Nanobody variants against an ETS domain-containing protein from Protostomia

Target sequence: GSGPIQLWQFLLELLMDATCQNFICWTGDGWEFKLTDPDEVAKKWGARKNKPKMNYEKLSRGLRYYYDKNIIHKTSGKRYVYRFVCDMEGLLGGCTPGRLFQIYGLTPQSDKEGGEM

Starting nanobody, numbered sequentially along the chain: EVQLVESGGGLVQAGGSLRLSCAASGRTDSIFLTGWFRQAPGKERTFVARIGSVTGSTYYADSVKGRFTISRDNAKNTVYLQMNSLKPEDTAIYYCAAIVISVSLLIAEYWGQGTQVTVSS

Predicted starting complex, target first:
């Protein structure tokens, strides 16, 4: 089995999947992402956790839990926009979504930023 | 921290099938993605397929789509590449790779030693 799954891991895997860009996508600013359809993201999260009553209100509480843990922060002033927190010590050459896409030959989910890594 | 061992390569006639295995050991619970790459003689290593550890999401290079299938057996910590309808241009050393991503988004790559696949016409 998959073992206990964390919300941040789930979101990151969706963001690596170009077929998901209609409901979750990278904004193009480092590790910043937007829940373009928050209800659909919450539905998929609920399905993964076998919690059919999952909704965005509950998912967003999970995201707020991450703020004090420095896993994900909210982007101030932008609705449904969040950012994975990146340890600056680990940024040398390998800590951006573009780096992951280079390794696996993928186009970023944001089609307006494709190939710019 | 993560060790990967590929197996299942060999010589096969065009149109045939092979299944490659990538057995993982060590801190396998930290693996985020597992992928297959291949390197033909004199060519650069290229992406073949990947599978996510969290949702099982898969992705394939266009050249193998419809012919190759990546899958995972979590009980055995093993990822498979089922290769059908093999062509001479599939001849290469096939490498398994695992990507580990920490909560601080530090990325580590682990690679196997490779397994030779040779497709004769």
């Amino acid at each position: 089995g998959s073992g206990p799954i964390q919300l941040w891991q789930f979101l990151l895997e969706l963001l690596m999947d170009a077929t998901c860009q209609n409901f979750i996508c990278w904004t193009g600013d480092g590790w910043e992402f937007k829940l373009t359809d928050p209800d659909e993201v919450a539905k998929k999260w609920g399905a993964r956790k076998n919690k059919p009553k999952m909704n965005y209100e509950k998912l967003s509480r999970g995201l707020r839990y991450y703020y004090d843990k420095n896993i994900i922060h909210k982007t101030s002033g932008k609705r449904y926009v969040y950012r994975f927190v990146c340890d600056m010590e680990g940024l040398l050459g390998g800590c951006t979504p573009g780096r992951l896409f280079q390794i696996y030959g993928l186009t970023p989910q944001s089609d307006k930023e494709g190939g710019e890594m | 921290e993560v060790q990967l061992v590929e197996s299942g390569g060999g010589l096969v006639q065009a149109g045939g099938s092979l299944r490659l295995s990538c057995a993982a050991s060590g801190r396998t619970d930290s693996i985020f993605l597992t992928g297959w790459f291949r390197q033909a003689p004199g060519k650069e290593r290229t992406f073949v397929a990947r599978i996510g550890s969290v949702t099982g999401s898969t992705y394939y290079a266009d050249s193998v789509k419809g012919r190759f299938t990546i899958s995972r057996d979590n009980a055995k910590n093993t990822v498979y590449l089922q290769m059908n309808s093999l062509k001479p241009e599939d001849t290469a050393i096939y490498y398994c790779a695992a990507i580990v991503i920490s909560v601080s988004l530090l990325i580590a790559e682990y690679w196997g030693q490779g397994t030779q696949v040779t497709v004769s016409s």

All structures and binding effects here are computational predictions, with no experimental measurement behind them.

Variant 1 makes the substitutions V54N, S57G and S104R. In CDR2, Val54 rests against target Ile5, Gln9, Phe10 and Glu13 and makes backbone hydrogen bonds to Glu13 and Arg48, while the Ser57 backbone also bonds to Glu13. In CDR3, Ser104 pairs backbone to backbone with target Asp87. Computed binding goes down sharply, and no reliable binding pose emerges. A polar residue at 54 or a flexible glycine at 57 may unsettle CDR2, but the effects cannot be separated. The starting design remains the baseline.

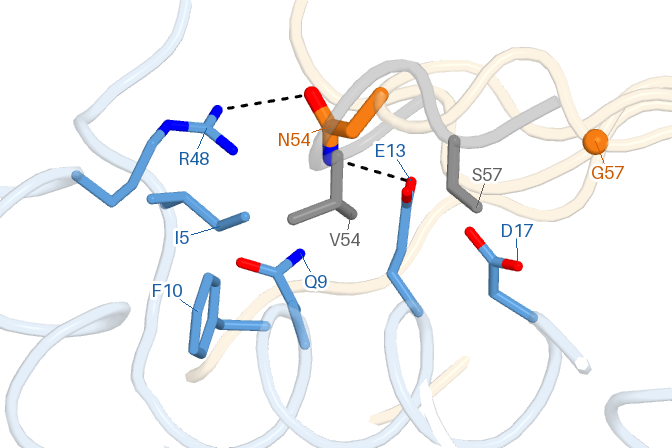
V54N and S57G near target Ile5, Phe10, Glu13 and Arg48, with old side chains in gray, new ones in orange and target residues in blue. Each close-up shows one of several predicted models, with close polar atoms joined by dashes; some don't hold up in repeat predictions, and the text doesn't count them.

Variant 2 combines R50N, S53A and E109Y. Arg50 in CDR2 hydrogen-bonds to the backbone of target Met16, while Ser53 only grazes target Glu13 and Glu109 grazes target Ile103. The variant ranks far lower and cannot be placed on the target with confidence. One possible cause is that asparagine is too short to reach Met16.

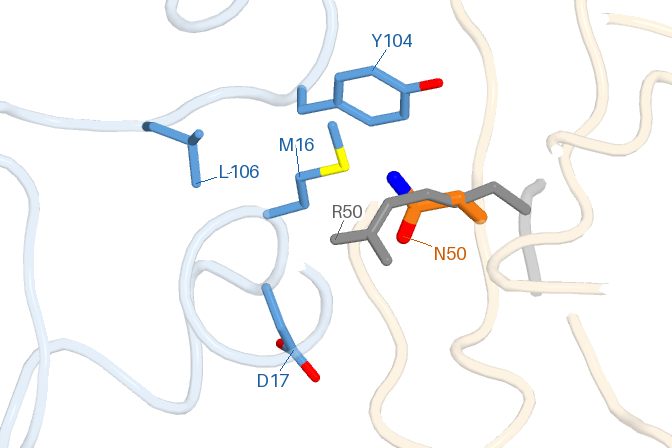
R50N with target Met16, Asp17, Tyr104 and Leu106.

Variant 3 carries G52V, S53R and I101L. Gly52 and Ser53 lie at the fringe of target Glu13, and Ile101 in CDR3 leans on target Leu12. It is expected to be a much weaker binder, and its pose is uncertain. Larger side chains at 52 and 53 may crowd the loop around Glu13, though the reshaped side chain at 101 could also contribute.

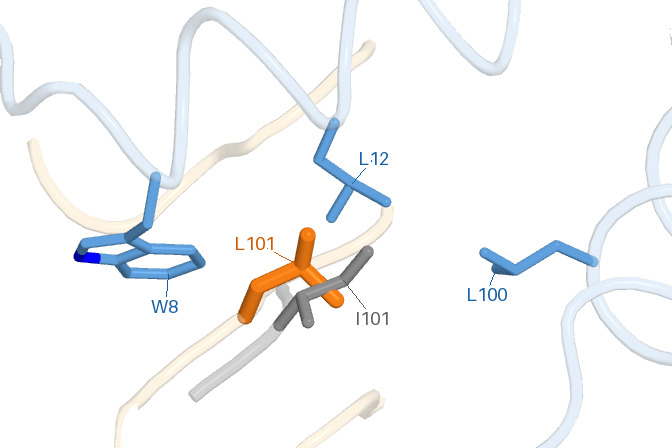
I101L, laid onto the baseline pose, with target Trp8, Leu12 and Leu100.

Variant 4 changes CDR3 with I99L, V103P and L106R. Ile99 contacts target Tyr104, Val103 sits against target Trp8 and Ile71, and Leu106 lies on target Gly90. The variant outperforms the baseline in silico. Leu99 and Pro103 keep the same partners, Arg106 brushes target Asp87, and Ser104 gains a hydrogen bond to the backbone of target Asn70. Proline may stiffen the loop and arginine may suit the nearby acid, but neither is tested alone. All three substitutions enter the baseline.

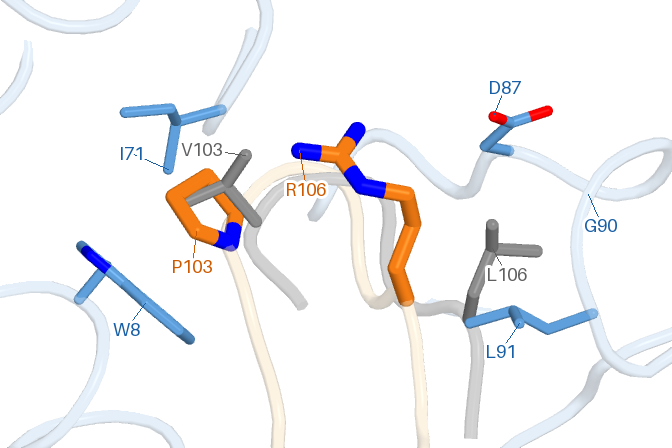
V103P and L106R with target Trp8, Ile71, Asp87 and Gly90.

Variant 5 introduces S53T, Y59W and S102Y. Tyr59 in CDR2 lies against target Gly105, Ser53 skims target Gly1 and Glu13, and Ser102 skims target Trp8. Computed binding drops steeply, leaving no dependable model of the complex. Each substitution adds bulk, so crowding is plausible, although its location is unclear.

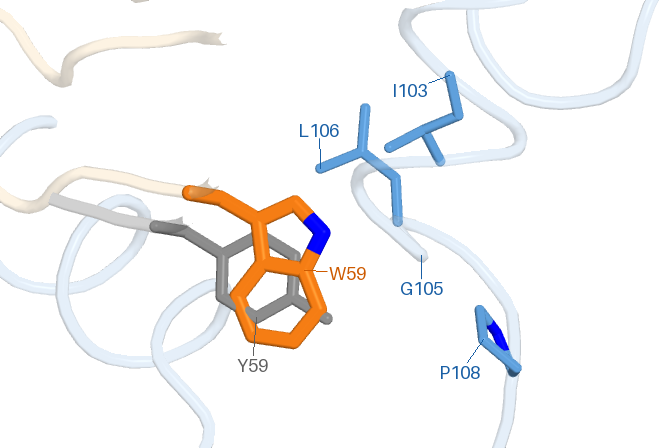
Y59W with target Ile103, Gly105, Leu106 and Pro108.

Variant 6 has G52A, L105F and E109I. Gly52 is marginally in contact with target Glu13, and Leu105 in CDR3 nestles among target Trp31, Phe84 and Cys86. In this baseline, Glu109 touches and hydrogen-bonds to target Tyr104. The result ranks far lower, without a trustworthy pose. Phenylalanine may be too large for the leucine's site, or alanine may not fit where glycine does.

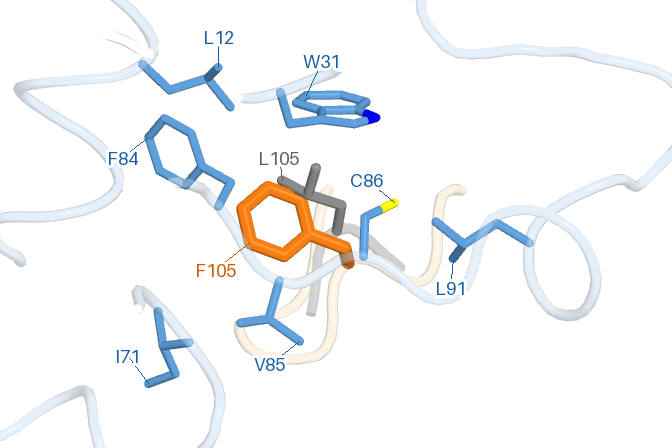
L105F with target Leu12, Trp31, Phe84 and Cys86.

Variant 7 is the single substitution R106N, replacing an arginine that makes only glancing contact with target Asp87. It underperforms in silico by a wide margin. Asn106 still brushes Asp87, but contacts disappear in CDR2: Arg50 leaves target Leu106, and the Val54 side chain and Gly56 backbone lose their hold on target Glu13. Losing a positive charge near Asp87 may matter, but the local contacts do not explain so large an effect.

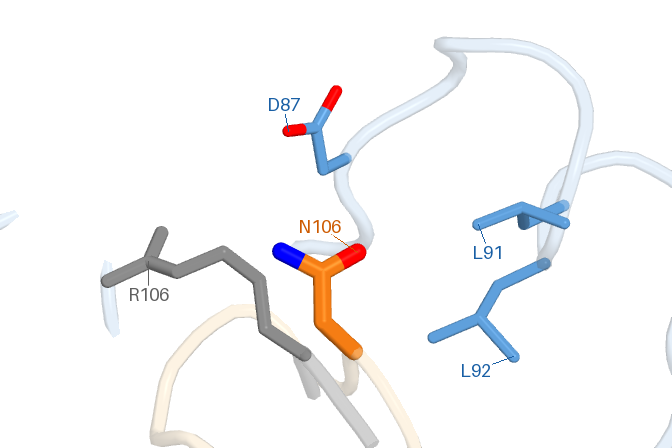
R106N with target Asp87, Leu91 and Leu92.

Variant 8 makes S104R alone. Ser104 hydrogen-bonds to the backbone of target Asn70 and pairs backbone to backbone with target Asp87. Computed binding goes up. Arg104 keeps the backbone pairing and trades the Asn70 bond for packing against both Asn70 and Asp87. A long, positive side chain probably suits this acidic spot. The result also casts suspicion on the CDR2 changes in variant 1, although the baseline there is different. S104R is carried forward.

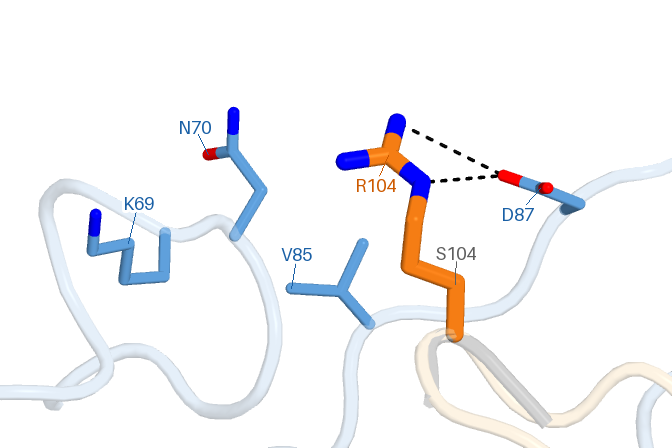
S104R with target Lys69, Asn70, Val85 and Asp87.

Variant 9 brings together F32V, S53I and T55E. Phe32 in CDR1 covers target Gln9, Leu12, Glu13 and Met16, and Ser53 just reaches Glu13. Thr55 touches target Phe10 and bonds to Glu13 through both backbone and side chain. Much weaker binding is predicted, and the pose is unresolved. Valine would cover less of the target helix, and a glutamate at 55 would likely repel Glu13.

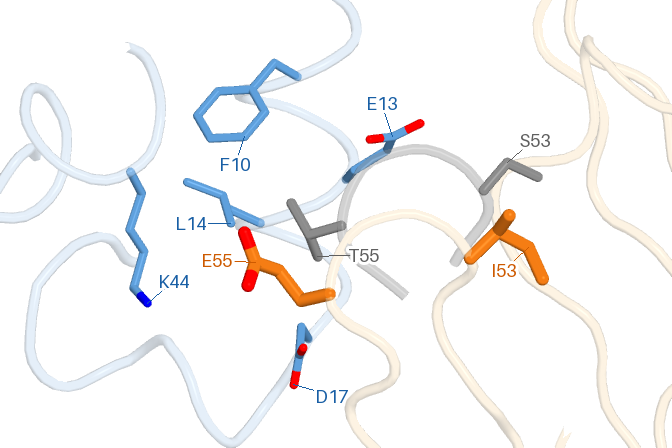
T55E and S53I with target Phe10, Glu13, Asp17 and Lys44.

Variant 10, E109D, shortens the CDR3 glutamate that hydrogen-bonds to target Tyr104. Computed binding is essentially unchanged. Asp109 loses the bond and only skims the tyrosine, which suggests that this bond contributes little. The baseline keeps Glu109.

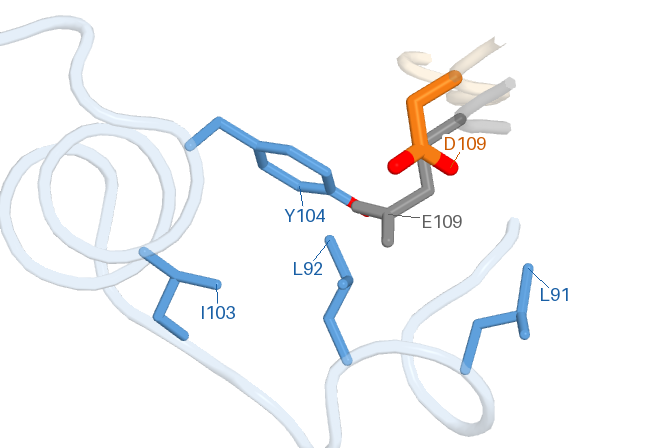
E109D with target Leu91, Leu92, Ile103 and Tyr104.

Variant 11 contains V54P, I101V and I107Q. Val54 contacts target Gln9, Phe10 and Glu13, with backbone bonds to Glu13 and Arg48. In CDR3, Ile101 meets target Trp8 and Leu12, and Ile107 meets target Leu92 and Leu100. It ranks far below the baseline and yields no credible pose. Proline has no backbone NH to offer Glu13, valine shrinks a hydrophobic contact, and glutamine puts a polar group among leucines. Any of these could be responsible.

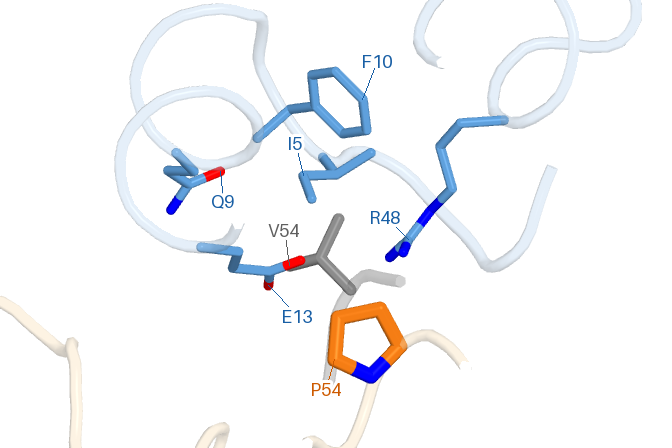
V54P with target Ile5, Gln9, Phe10, Glu13 and Arg48.

Variant 12 is R104P. Arg104 lies along target Asn70 and Asp87 and pairs with the Asp87 backbone. The variant is expected to be a weaker binder. Pro104 contacts target Val85 instead, the Leu105 backbone pairs with Val85, Ile107 reaches target Trp31, and Leu33 in CDR1 reaches target Tyr104. These gains apparently do not make up for losing the positive charge and the backbone bond to Asp87.

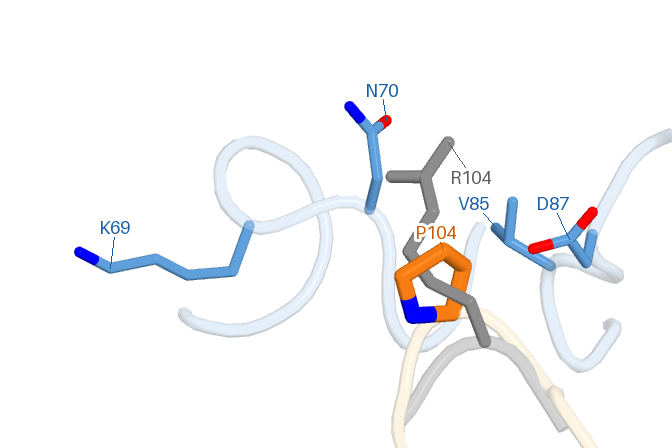
R104P with target Lys69, Asn70, Val85 and Asp87.

Variant 13 reverses a charge with R106E. In the current baseline, Arg106 rests on target Asp87 and forms a salt bridge with it. Computed binding goes down heavily, and the complex cannot be modelled reliably. Repulsion between Glu106 and Asp87 is the likely reason. Together with variant 7, this points to a preference for positive charge here, although the starting design does dock with a leucine.

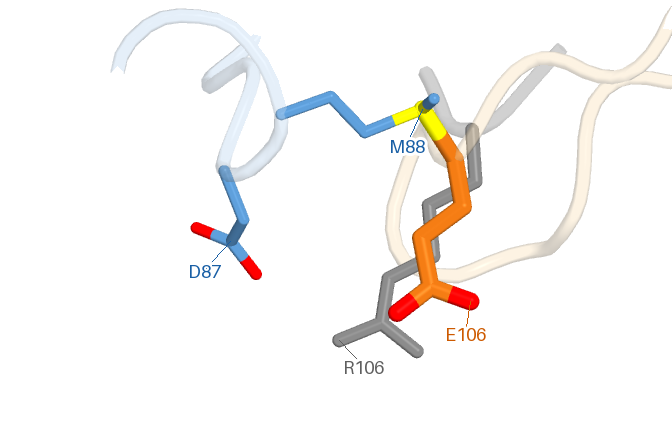
R106E with target Asp87 and Met88.

Variant 14 groups F32V, R50K and S53R. Phe32 spans target Gln9, Leu12, Glu13 and Met16, Arg50 bonds to the Met16 backbone and touches target Leu106, and Ser53 grazes Glu13. In silico it underperforms severely, with no convincing pose. Lysine keeps the charge but lacks arginine's broad hydrogen-bonding group. F32V and S53R each appear in earlier low-ranking variants, so the loss cannot be assigned to position 50.

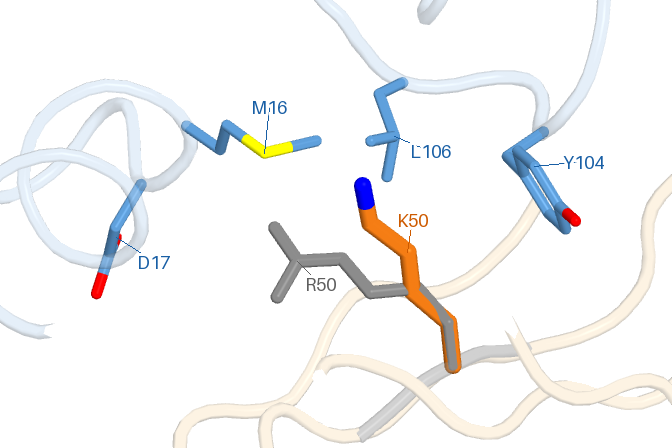
R50K, laid onto the baseline pose, with target Met16, Asp17, Tyr104 and Leu106.

Variant 15 applies V54I, I107M and E109D. Val54 sits against target Gln9, Phe10 and Glu13 and makes backbone bonds to Glu13 and Arg48. Ile107 touches target Leu92 and Leu100, and Glu109 bonds to target Tyr104. This variant ranks higher. Ile54 keeps the backbone bonds and extends to target Ile5, Met107 exchanges Leu92 for target Trp31, and Asp109 only skims Tyr104. Elsewhere, Leu33 gains target Tyr104 and Arg104 gains target Val85. Since E109D alone makes no real difference, better hydrophobic filling at 54, 107 or both is the likely source. All three join the baseline.

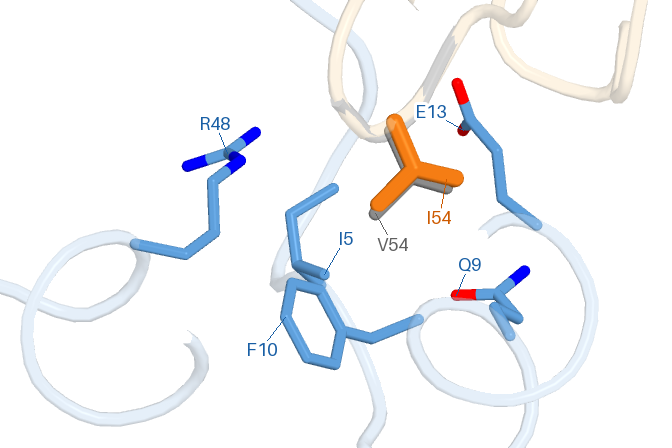
V54I with target Ile5, Gln9, Phe10, Glu13 and Arg48.

Variant 16 consists of G52K, L99M and L105V. Gly52 borders target Glu13, Leu99 contacts target Tyr104, and Leu105 sits among target Trp31, Phe84 and Cys86. It is expected to bind far more weakly, and its placement is uncertain. Lysine may not fit at 52 despite the nearby acid, and valine may underfill the site at 105.

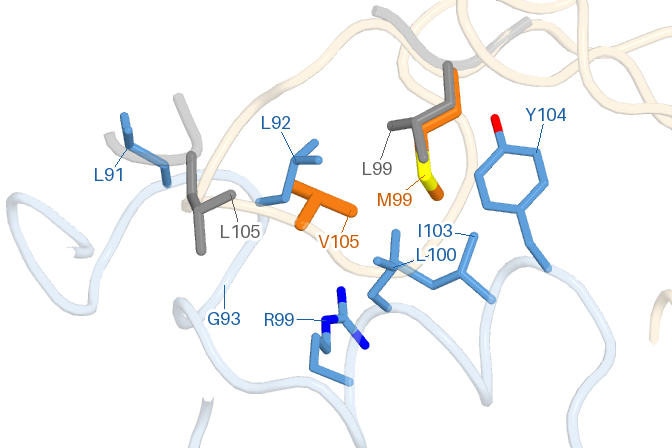
L105V and L99M, laid onto the baseline pose, with target Leu91, Leu92, Leu100, Ile103 and Tyr104.

Variant 17 makes R104E. Arg104 now touches target Asn70, Val85 and Asp87, and holds Asp87 by both a backbone bond and a salt bridge. Computed binding falls a long way, and no dependable pose remains. As at position 106, an acid facing Asp87 probably turns attraction into repulsion.

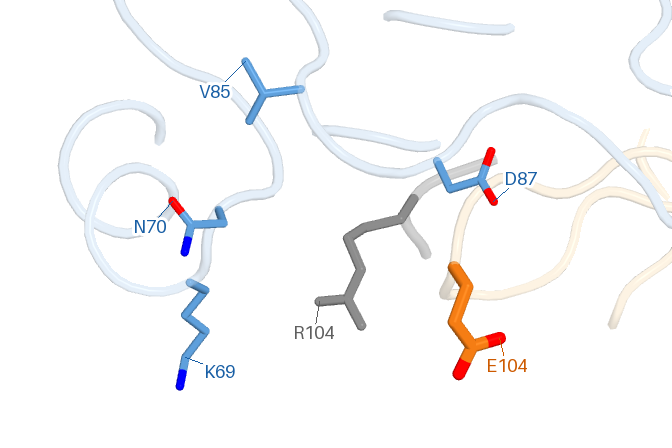
R104E with target Lys69, Asn70, Val85 and Asp87.

Variant 18 combines R50E, I101L and L105Y. Arg50 bonds to the backbone of target Met16 and touches target Leu106, Ile101 meets target Trp8 and Leu12, and Leu105 meets target Trp31, Phe84 and Cys86. The variant ranks much lower and has no well-defined pose. Glutamate cannot donate arginine's hydrogen bond, and tyrosine brings bulk and a hydroxyl into a hydrophobic site, so several causes are possible.

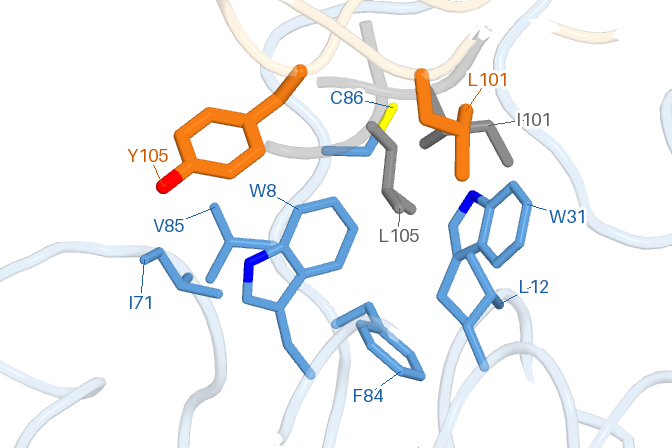
L105Y and I101L, laid onto the baseline pose, with target Trp8, Leu12, Trp31, Phe84 and Cys86.

Variant 19 carries R104Y, L105F and D109E. Arg104 contacts target Asn70 and Val85 and holds Asp87 by its backbone bond and salt bridge. Leu105 sits against target Trp31, Phe84 and Cys86, and Asp109 grazes target Tyr104. The variant greatly underperforms in silico. The new tyrosine at 104 loses Asp87 and only brushes target Lys69, Asn70 and Ile71. Phe105 spreads across target Leu12, Trp31, Phe84, Val85 and Cys95, while Glu109 skims target Ile103. The wider hydrophobic contact apparently fails to offset the loss at Asp87, and the larger ring may itself displace the loop.

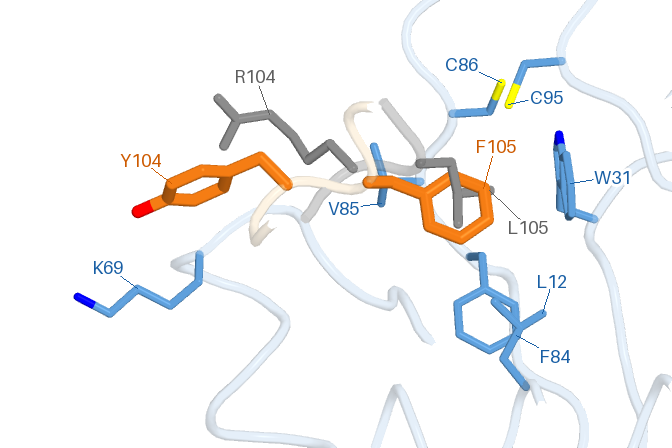
L105F and R104Y with target Leu12, Trp31, Lys69, Phe84 and Val85.

The best design overall is variant 15, which carries V54I, I99L, V103P, S104R, L106R, I107M and E109D. It ranks far higher than the starting nanobody, and its interface is predicted with moderate confidence.

Final sequence: EVQLVESGGGLVQAGGSLRLSCAASGRTDSIFLTGWFRQAPGKERTFVARIGSITGSTYYADSVKGRFTISRDNAKNTVYLQMNSLKPEDTAIYYCAALVISPRLRMADYWGQGTQVTVSS

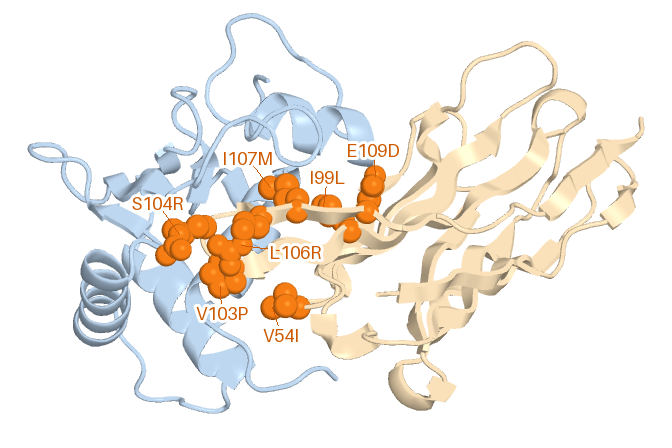
The whole final complex, with the target in pale blue, the binder in pale orange and side chains that differ from the start as orange spheres.

For this target, the predictions most clearly favor positive charge beside target Asp87. Binder Arg104 and Arg106 both form salt bridges to it, and position 104 also supplies a backbone bond. An acid at either position, proline at 104 or asparagine at 106 lowers computed binding even as a lone substitution.

The other preferences are less certain because they rest on modelled contacts and combined substitutions. Around target Glu13, the predictions favor a CDR2 that offers backbone hydrogen bonds from positions 54 to 57, with valine or isoleucine at 54, threonine at 55 and small residues at 52 and 53. Binder Phe32 covers the same helix, and Arg50 reaches the backbone of target Met16.

In CDR3, the favored hydrophobic side chains are moderate in size: Ile101 and Pro103 by target Trp8, Leu105 against target Trp31 and Phe84, and Met107 against target Trp31 and Leu100. Target Tyr104 is met by binder Leu33, Leu99 and framework Phe37 and Phe47, while position 109 accepts either acid. The predictions argue against added bulk at 52 or 53, an acid at 55, asparagine or proline at 54, and replacing Phe32, Arg50, Ile101 or Leu105.